# Side-chain swaps in a minibinder against an Alcaligenaceae endopeptidase

A phenylalanine on a loop of the target, an endopeptidase from Alcaligenaceae, is the landmark of this binding site. The loop also carries a histidine and an isoleucine, and the site continues across helices that mix hydrophobic and charged residues. The binder has 80 residues and presents two helices joined by a loop. All structures and effects on binding are computed rather than measured, and may be mistaken.

Target sequence: MTSGHDPLDLLGQERTEAEKAEEERLAREREKSDLCVVMGSKEGRRVVWRLLEQAGIHRISFVPGDPLATAFNEGQRNLGLKLQADVEAASQKRFIDMMREAQEQKERDEQRNADRRNRSAE

Starting binder sequence: NDELEKEAMKLWRKYMKNFAKIIFSGAKKMLSSSSGSFTDEDEEELRRKFEEDSKKFNKEFNKIMKEIDKEEKKEEKKKN

Co-folded model of the target and the binder:
Amino acid sequence: MTSGHDPLDLLGQERTEAEKAEEERLAREREKSDLCVVMGSKEGRRVVWRLLEQAGIHRISFVPGDPLATAFNEGQRNLGLKLQADVEAASQKRFIDMMREAQEQKERDEQRNADRRNRSAE
Amino acid sequence: NDELEKEAMKLWRKYMKNFAKIIFSGAKKMLSSSSGSFTDEDEEELRRKFEEDSKKFNKEFNKIMKEIDKEEKKEEKKKN
């Protein structure tokens, strides 16, 4: 007779579930740390912002007369919302930095377009 | 700076919540009728509402960013 048989050892089963929970916790912490690294540079923030914009988190998703296209657009937006939430949880400061940098780039682009219009009108 | 950053995130979450309300109202209208219930005019109205909210967000967000810049300059002067 042996003690510690896994089928009959409830304490062994509790340790196994605790080990699984710890592995998942460490994986989530690694994912958060990886996002912090990505968000730590302007280049990383530009990539993340582009993905959020491509997902359409800032756009109306409805296609009149086409509920399947609308559902597809909502699916893409939902993925973008998940990325956004993960980035916010990793670092609110870097998320704010990303939004600020995106607005500054938009302003530079608008100034460049206005300059082109003025040169064309000459 | 932590309080201004929390204010910026609160503003962002409010903006996203309002956008979610616009999306939900449009989805209800699209699903509540079999055909022709959601028109180009309906989409344009939702887009207009969203664009108004976006302009308000951008204005308030830029105000907070300017306040953060002011505080960072004050803190740099105190170190010197």
């Amino acid at each position: 007779m042996t003690s510690g048989h896994d089928p009959l050892d409830l304490l062994g089963q509790e340790r196994t579930e605790a080990e699984k929970a710890e592995e998942e916790r460490l994986a989530r912490e690694r994912e958060k740390s990886d996002l912090c690294v990505v968000m730590g540079s302007k280049e990383g923030r530009r990539v993340v912002w582009r993905l959020l914009e491509q997902a359409g988190i800032h756009r109306i998703s409805f296609v009149p007369g086409d509920p399947l296209a609308t559902a597809f657009n909502e699916g893409q937006r939902n993925l973008g919302l998940k990325l956004q939430a993960d980035v916010e949880a990793a670092s609110q400061k870097r998320f704010i930095d990303m939004m600020r940098e995106a607005q500054e780039q938009k302003e530079r682009d608008e100034q460049r377009n206005a300059d082109r219009r003025n040169r064309s009108a000459e | 700076n932590d309080e201004l950053e929390k204010e910026a995130m609160k503003l962002w979450r409010k903006y996203m919540k309002n956008f979610a309300k616009i999306i939900f109202s449009g989805a209800k209208k699209m699903l509540s009728s079999s055909s022709g219930s959601f028109t180009d005019e309906d989409e344009e109205e939702l887009r207009r509402k969203f664009e108004e909210d976006s302009k308000k967000f951008n204005k308030e967000f830029n105000k907070i960013m300017k306040e953060i810049d002011k505080e960072e300059k004050k803190e740099e002067k105190k170190k010197n």

Every swap is made in the binder. Each variant is built from and compared with the reference, meaning the best design so far, which is initially the starting sequence.

## 1. Met30→Phe and Phe50→Tyr

Together, Met30→Phe and Phe50→Tyr are predicted to be neutral. Near the end of the binder's first helix, Phe30 covers the same target residues as the methionine: Phe62, Pro67 and Thr70. On the second helix, Tyr50 gains a hydrogen bond to the backbone of target His58 but gives up contact with target Ile60. Gain and loss may cancel, and neither swap is kept.

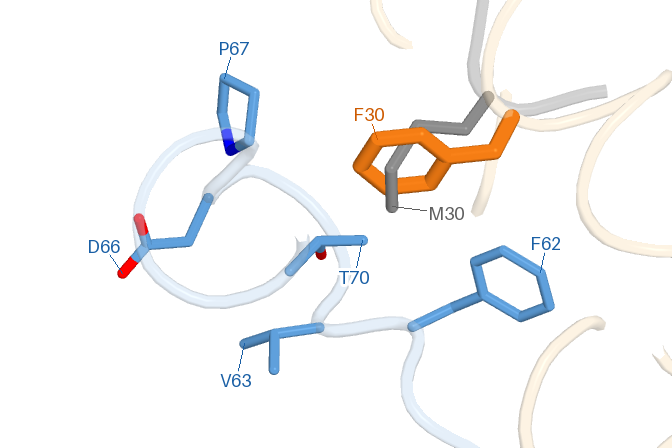
Met30→Phe beside target Phe62, Pro67 and Thr70, with the old side chain in gray, the new one in orange and target residues in blue. In every panel, a dashed line is a polar contact in that particular model; the text counts only contacts that most of the models share.

## 2. Met30→Trp and Arg47→Phe

Predicted affinity decreases sharply with Met30→Trp and Arg47→Phe. The model cannot place this binder reliably, so its new contacts are unknown. In the reference, Met30 lies against target Phe62, Pro67 and Thr70, while Arg47 only grazes target Ile60. Tryptophan may be too bulky for the methionine's place, but the loss of a charged residue at 47 could also contribute.

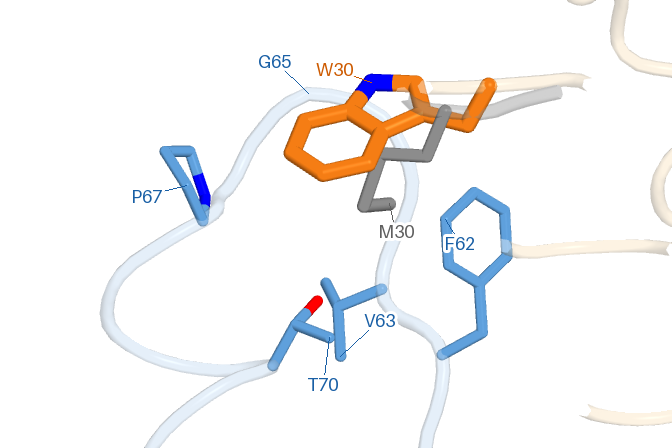
Met30→Trp with target Phe62, Gly65, Pro67 and Thr70.

## 3. Met65→Ile

Met65→Ile is expected to hurt. From the second helix, the methionine reaches both Ile96 and Arg100 of the target, whereas isoleucine reaches only Arg100. Binder Phe61, one turn away, also loses contact with both. A shorter, branched side chain probably fills this space less well than a long, flexible one.

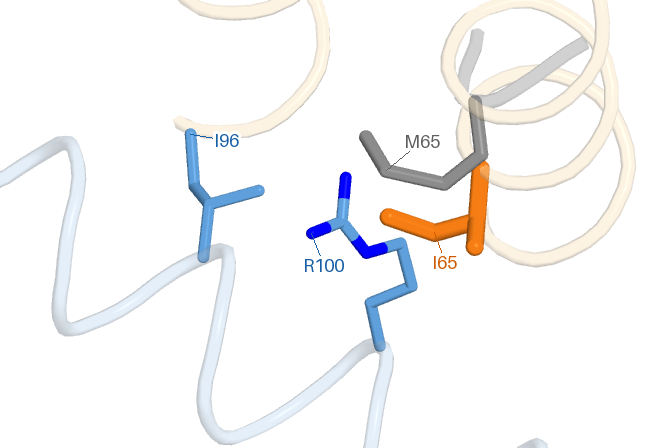
Met65→Ile with target Ile96 and Arg100.

## 4. Phe38→Trp and Asp69→Lys

The combination of Phe38→Trp and Asp69→Lys is predicted to be severely damaging, and it yields no dependable complex. Phe38, in the binder's loop, normally rests on target Phe62 and Pro64, where a larger ring might not fit. Asp69 forms a salt bridge with target Arg100, and lysine would replace that attraction with a like charge. Either swap could be responsible.

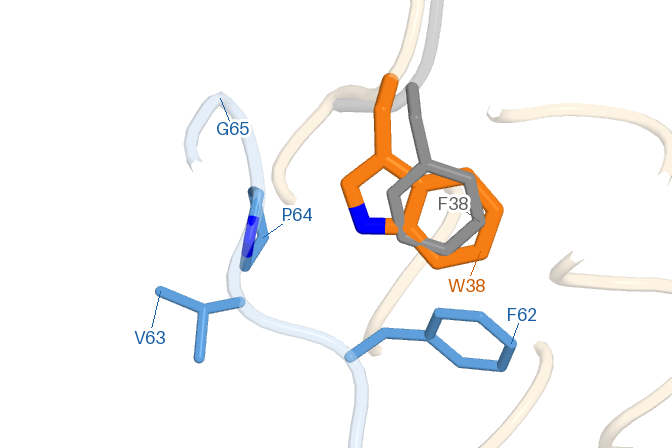
Phe38→Trp, with the variant laid onto the reference's pose, beside target Phe62, Val63, Pro64 and Gly65.

## 5. Phe38→Leu and Leu46→Ala

With Phe38→Leu and Leu46→Ala, the design ranks lower. Leu38 still meets target Phe62 but no longer reaches Pro64, and Ala46 only brushes the Phe62 ring that leucine pressed against. Binder Asp40 also leaves target Pro64. Both swaps remove hydrophobic bulk around the target's loop, which plausibly explains the result, although their shares cannot be separated.

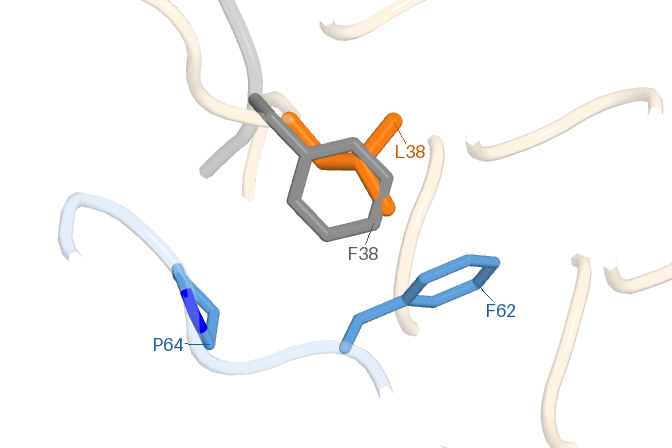
Phe38→Leu with target Phe62 and Pro64.

## 6. Ala27→Ile

Ala27→Ile is predicted to be deleterious. The alanine, on the first helix, sits directly against target Phe62. Isoleucine instead contacts target Thr70 and Glu74, and binder Asp40 loses its contact with target Pro64. The larger side chain seems to shift the fit, trading a close approach to the aromatic ring for more polar neighbours.

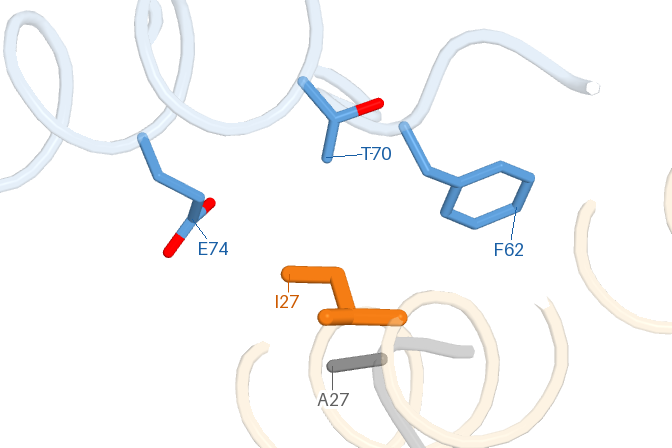
Ala27→Ile with target Phe62, Thr70 and Glu74.

## 7. Met30→Tyr

On its own, Met30→Tyr causes a large decrease in predicted affinity. No reliable arrangement emerges to replace the methionine's contacts with target Phe62, Pro67 and Thr70. Because phenylalanine is accommodated here in variant 1, an aromatic ring alone is unlikely to be the problem. The extra length or polarity of the hydroxyl may be, and a size limit would also fit the tryptophan result in variant 2.

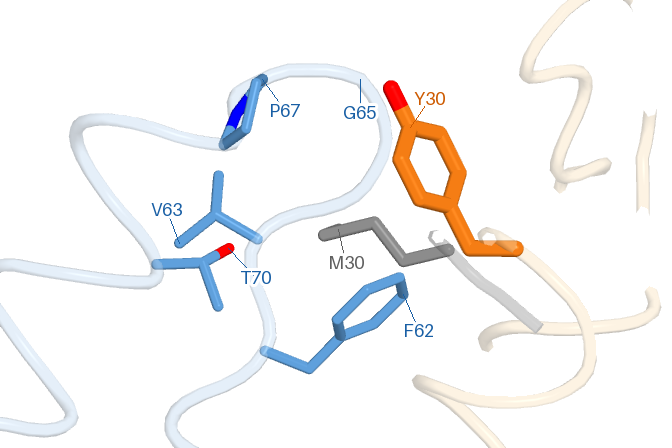
Met30→Tyr with target Phe62, Gly65, Pro67 and Thr70.

## 8. Ile23→Val and Asn58→Lys

The variant carrying Ile23→Val and Asn58→Lys ranks below the reference. Valine, one carbon smaller, keeps contact with target Arg77 but falls short of target Phe62. On the second helix, Lys58 gives up the asparagine's hydrogen bond to target Gln103 and brings a positive charge close to target Lys106. Both thinner packing and charge repulsion are credible causes.

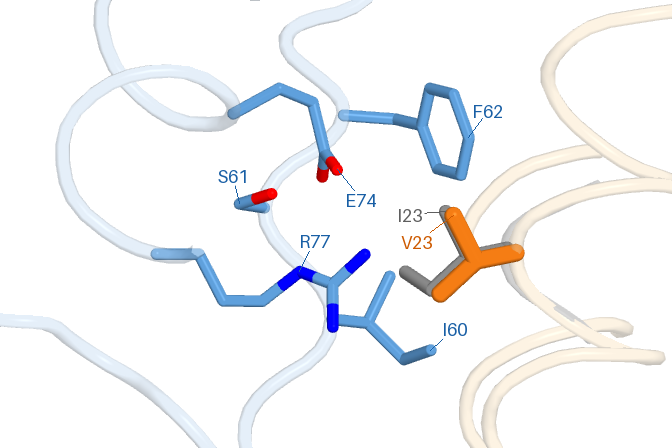
Ile23→Val with target Ile60, Phe62, Glu74 and Arg77.

## 9. Phe57→Leu

Phe57→Leu is expected to hurt badly, leaving the binder without a well-defined position on the target. The contacts do not explain this, since Phe57 makes only marginal contact with target Met99. The ring may instead support the packing between the binder's own helices.

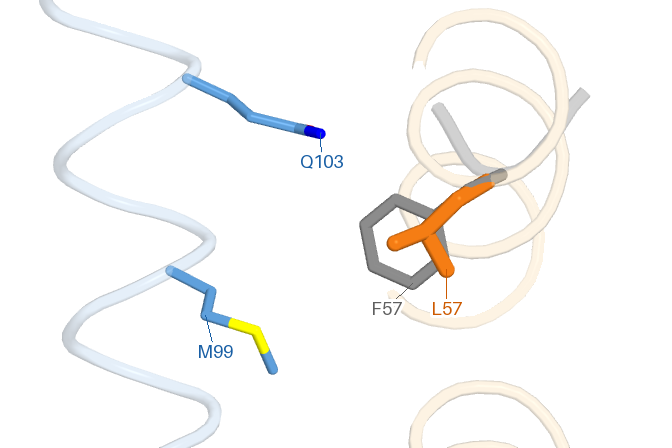
Phe57→Leu, with the variant laid onto the reference's pose, beside target Met99 and Gln103.

## 10. Phe19→Thr and Asp69→Lys

Pairing Phe19→Thr with Asp69→Lys is predicted to be strongly deleterious, and the modelled complex is too uncertain to interpret. In the reference, Phe19 spans target Arg59, Ile60 and Arg77, a surface that a small, polar threonine is unlikely to cover. Lys69 again removes the acidic partner of target Arg100. Both variants containing it rank far lower, which casts suspicion on the charge reversal without isolating it.

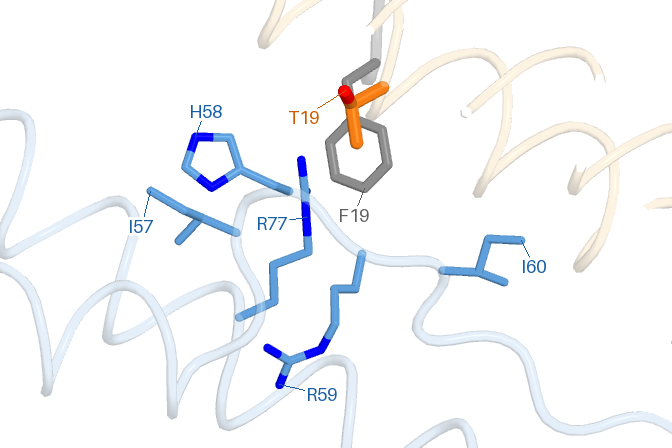
Phe19→Thr with target His58, Arg59, Ile60 and Arg77.

## 11. Arg13→Tyr and Ile22→Ala

Predicted affinity decreases when Arg13→Tyr and Ile22→Ala are combined. Tyr13 hydrogen-bonds to target Glu88, which the arginine only skirted, but it removes a positive charge near that acid. Ala22 loses the isoleucine's light touch on target Ile60, and binder Ala8 parts from target Ile96. These modest changes point to no single cause, and a new hydrogen bond evidently does not guarantee a higher rank.

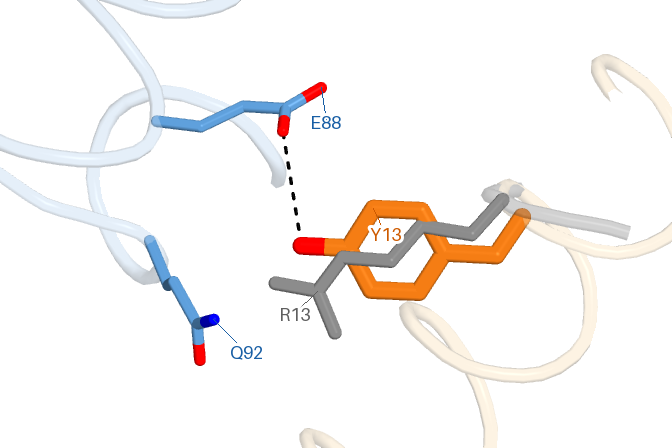
Arg13→Tyr with target Glu88 and Gln92.

## 12. Phe19→Ile and Ile22→Thr

Phe19→Ile with Ile22→Thr is predicted to be tolerated, with essentially no change in rank, so the reference stands. Ile19 contacts target His58 in place of Arg59, Ile60 and Arg77, and Thr22 has no lasting target contact. Binder Trp12 and Met16 settle against target Ile57, perhaps compensating. Position 19 thus appears not to require an aromatic ring, at least in this pairing.

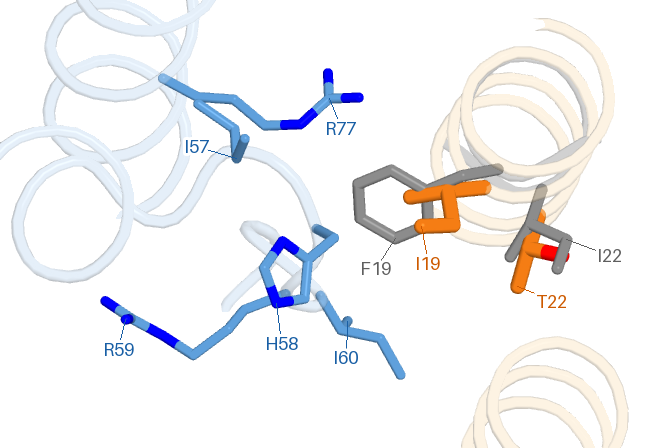
Phe19→Ile and Ile22→Thr with target Ile57, His58, Arg59, Ile60 and Arg77.

## 13. Tyr15→Trp and Met16→Ile

The design ranks far lower with Tyr15→Trp and Met16→Ile, and no credible docked structure results. Both original residues touch the target only lightly, Tyr15 at His58 and Met16 at Ile57, His58, Leu81 and Gln84. Losing such contacts hardly explains so large an effect. A bigger ring or a branched side chain might crowd the area around target His58.

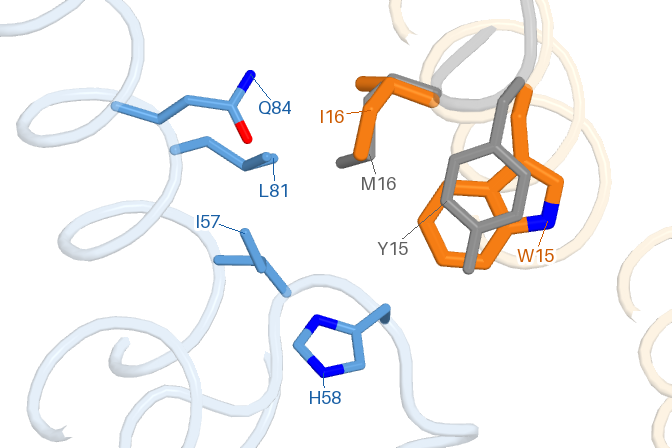
Met16→Ile and Tyr15→Trp with target Ile57, His58, Leu81 and Gln84.

## 14. Asp40→Ser and Arg47→Glu

Asp40→Ser and Arg47→Glu are jointly predicted to be neutral and are not carried forward. Ser40 retains only a faint contact with target Pro64. Glu47 lies more closely against target Ile60 than the arginine does, while binder Phe50 loses that contact. Neither original residue forms a salt bridge with the target, which may be why their charges can change.

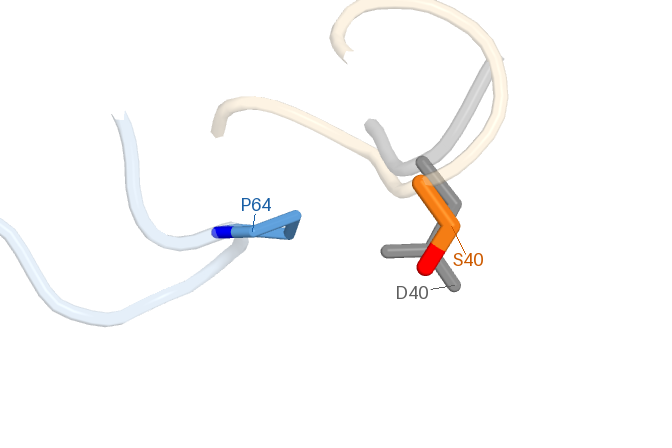
Asp40→Ser with target Pro64.

## 15. Phe50→Trp and Ile68→Met

Phe50→Trp together with Ile68→Met is predicted to be advantageous. Trp50 stays against target Ile60 and adds a hydrogen bond to the backbone of target His58, which phenylalanine cannot donate. Met68 reaches target Ile96 and Arg100, where isoleucine had no stable contact. Binder Tyr15 also gains a hydrogen bond to target His58. Either swap may drive the gain, and both enter the new reference.

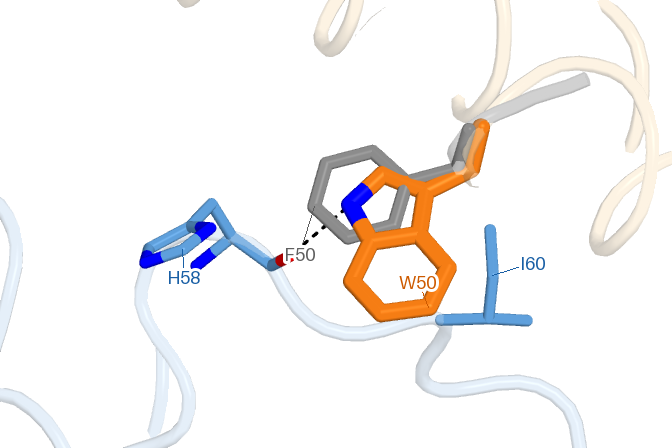
Phe50→Trp with target His58 and Ile60.

## 16. Glu5→Asp and Asn58→Glu

Predicted affinity increases with Glu5→Asp and Asn58→Glu, and this variant becomes the reference. In the previous one, binder Asn58 has only slight contact with target Gln103 and Lys106. Glu58 hydrogen-bonds to the glutamine and forms a salt bridge with the lysine, while position 5 shifts from target Lys93 to Ile96. Charge pairing is an attractive explanation, consistent with the lower rank of the Lys58 design in variant 8, but neither swap at 58 is tested alone.

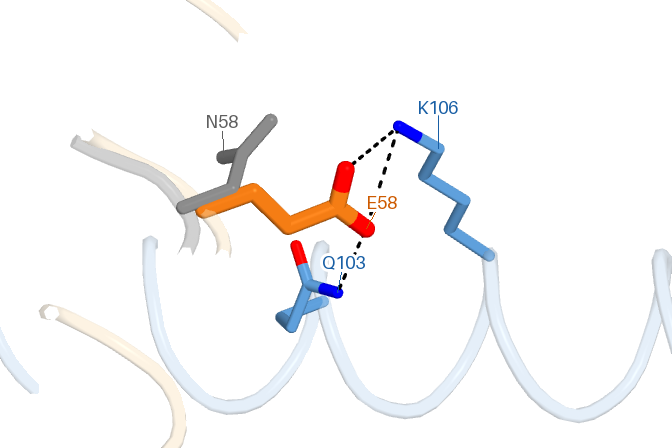
Asn58→Glu with target Gln103 and Lys106.

## 17. Trp50→His

Trp50→His is expected to help and is carried forward. Histidine preserves the hydrogen bond to the backbone of target His58, and its smaller ring lies against that residue instead of Ile60. Since tyrosine and tryptophan make this bond too, the bond alone cannot explain the advantage. A compact, polar ring may simply fit better beside the target's loop.

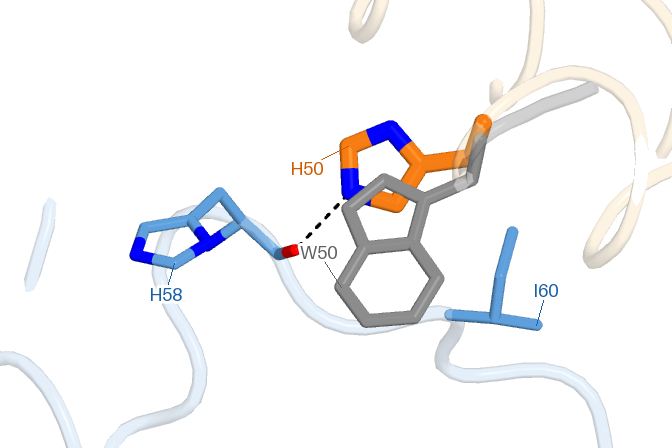
Trp50→His with target His58 and Ile60.

## 18. Trp12→Tyr and Asn62→Lys

Trp12→Tyr with Asn62→Lys is predicted to be beneficial, and both swaps are kept. Tyr12 gives up target Ile57, but retains the tryptophan's packing on target Gln84, Phe95 and Met99 and adds hydrogen bonds to His58 and Gln84. Binder Lys62 exchanges a hydrogen bond with target Gln103 for a salt bridge with Glu107, while still lying against the glutamine. Each swap offers a plausible gain in polar pairing, so neither can take sole credit.

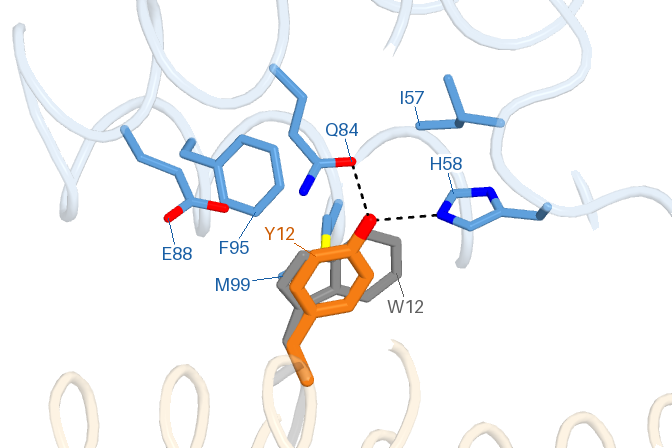
Trp12→Tyr with target Ile57, His58, Gln84, Glu88, Phe95 and Met99.

## The final design

Variant 18 is the best design overall. It ranks far higher than the starting binder, and its interface is modelled with confidence. Relative to the start, it carries Glu5→Asp, Trp12→Tyr, Phe50→His, Asn58→Glu, Asn62→Lys and Ile68→Met.

Final binder sequence: NDELDKEAMKLYRKYMKNFAKIIFSGAKKMLSSSSGSFTDEDEEELRRKHEEDSKKFEKEFKKIMKEMDKEEKKEEKKKN

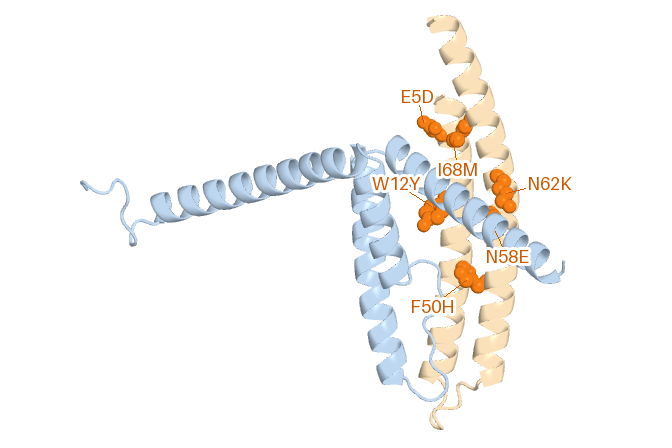
The whole final complex, with the target in pale blue, the binder in pale orange and side chains that differ from the start as orange spheres.

## What the target asks of a binder

Around target Phe62, the predictions favor a closely fitted hydrophobic collar of binder Ile23, Met30, Phe38 and Leu46, with a small alanine at 27. Around target His58, they favor rings that can also hydrogen-bond, namely Tyr12 and His50, alongside Tyr15, Met16 and a hydrophobic residue at 19.

The target's helical patch of Phe95, Ile96 and Met99 and the adjoining Arg100 take nonpolar packing from binder Met9, Phe61, Met65 and Met68, with flexible methionine preferred to isoleucine at 65 and possibly at 68. The favored charges are complementary: binder Glu58 faces target Lys106, binder Lys62 faces Glu107, binder Arg13 faces Glu88, and binder Asp69 and Glu72 face Arg100.

The clearest swaps to avoid, each predicted to hurt on its own, are Ala27→Ile, Met30→Tyr, Met65→Ile and Phe57→Leu, the last despite that residue's minimal target contact. On the less direct evidence of paired swaps, the predictions also disfavor lysine at 58 or 69, tryptophan at 30 or 38, and smaller side chains around target Phe62.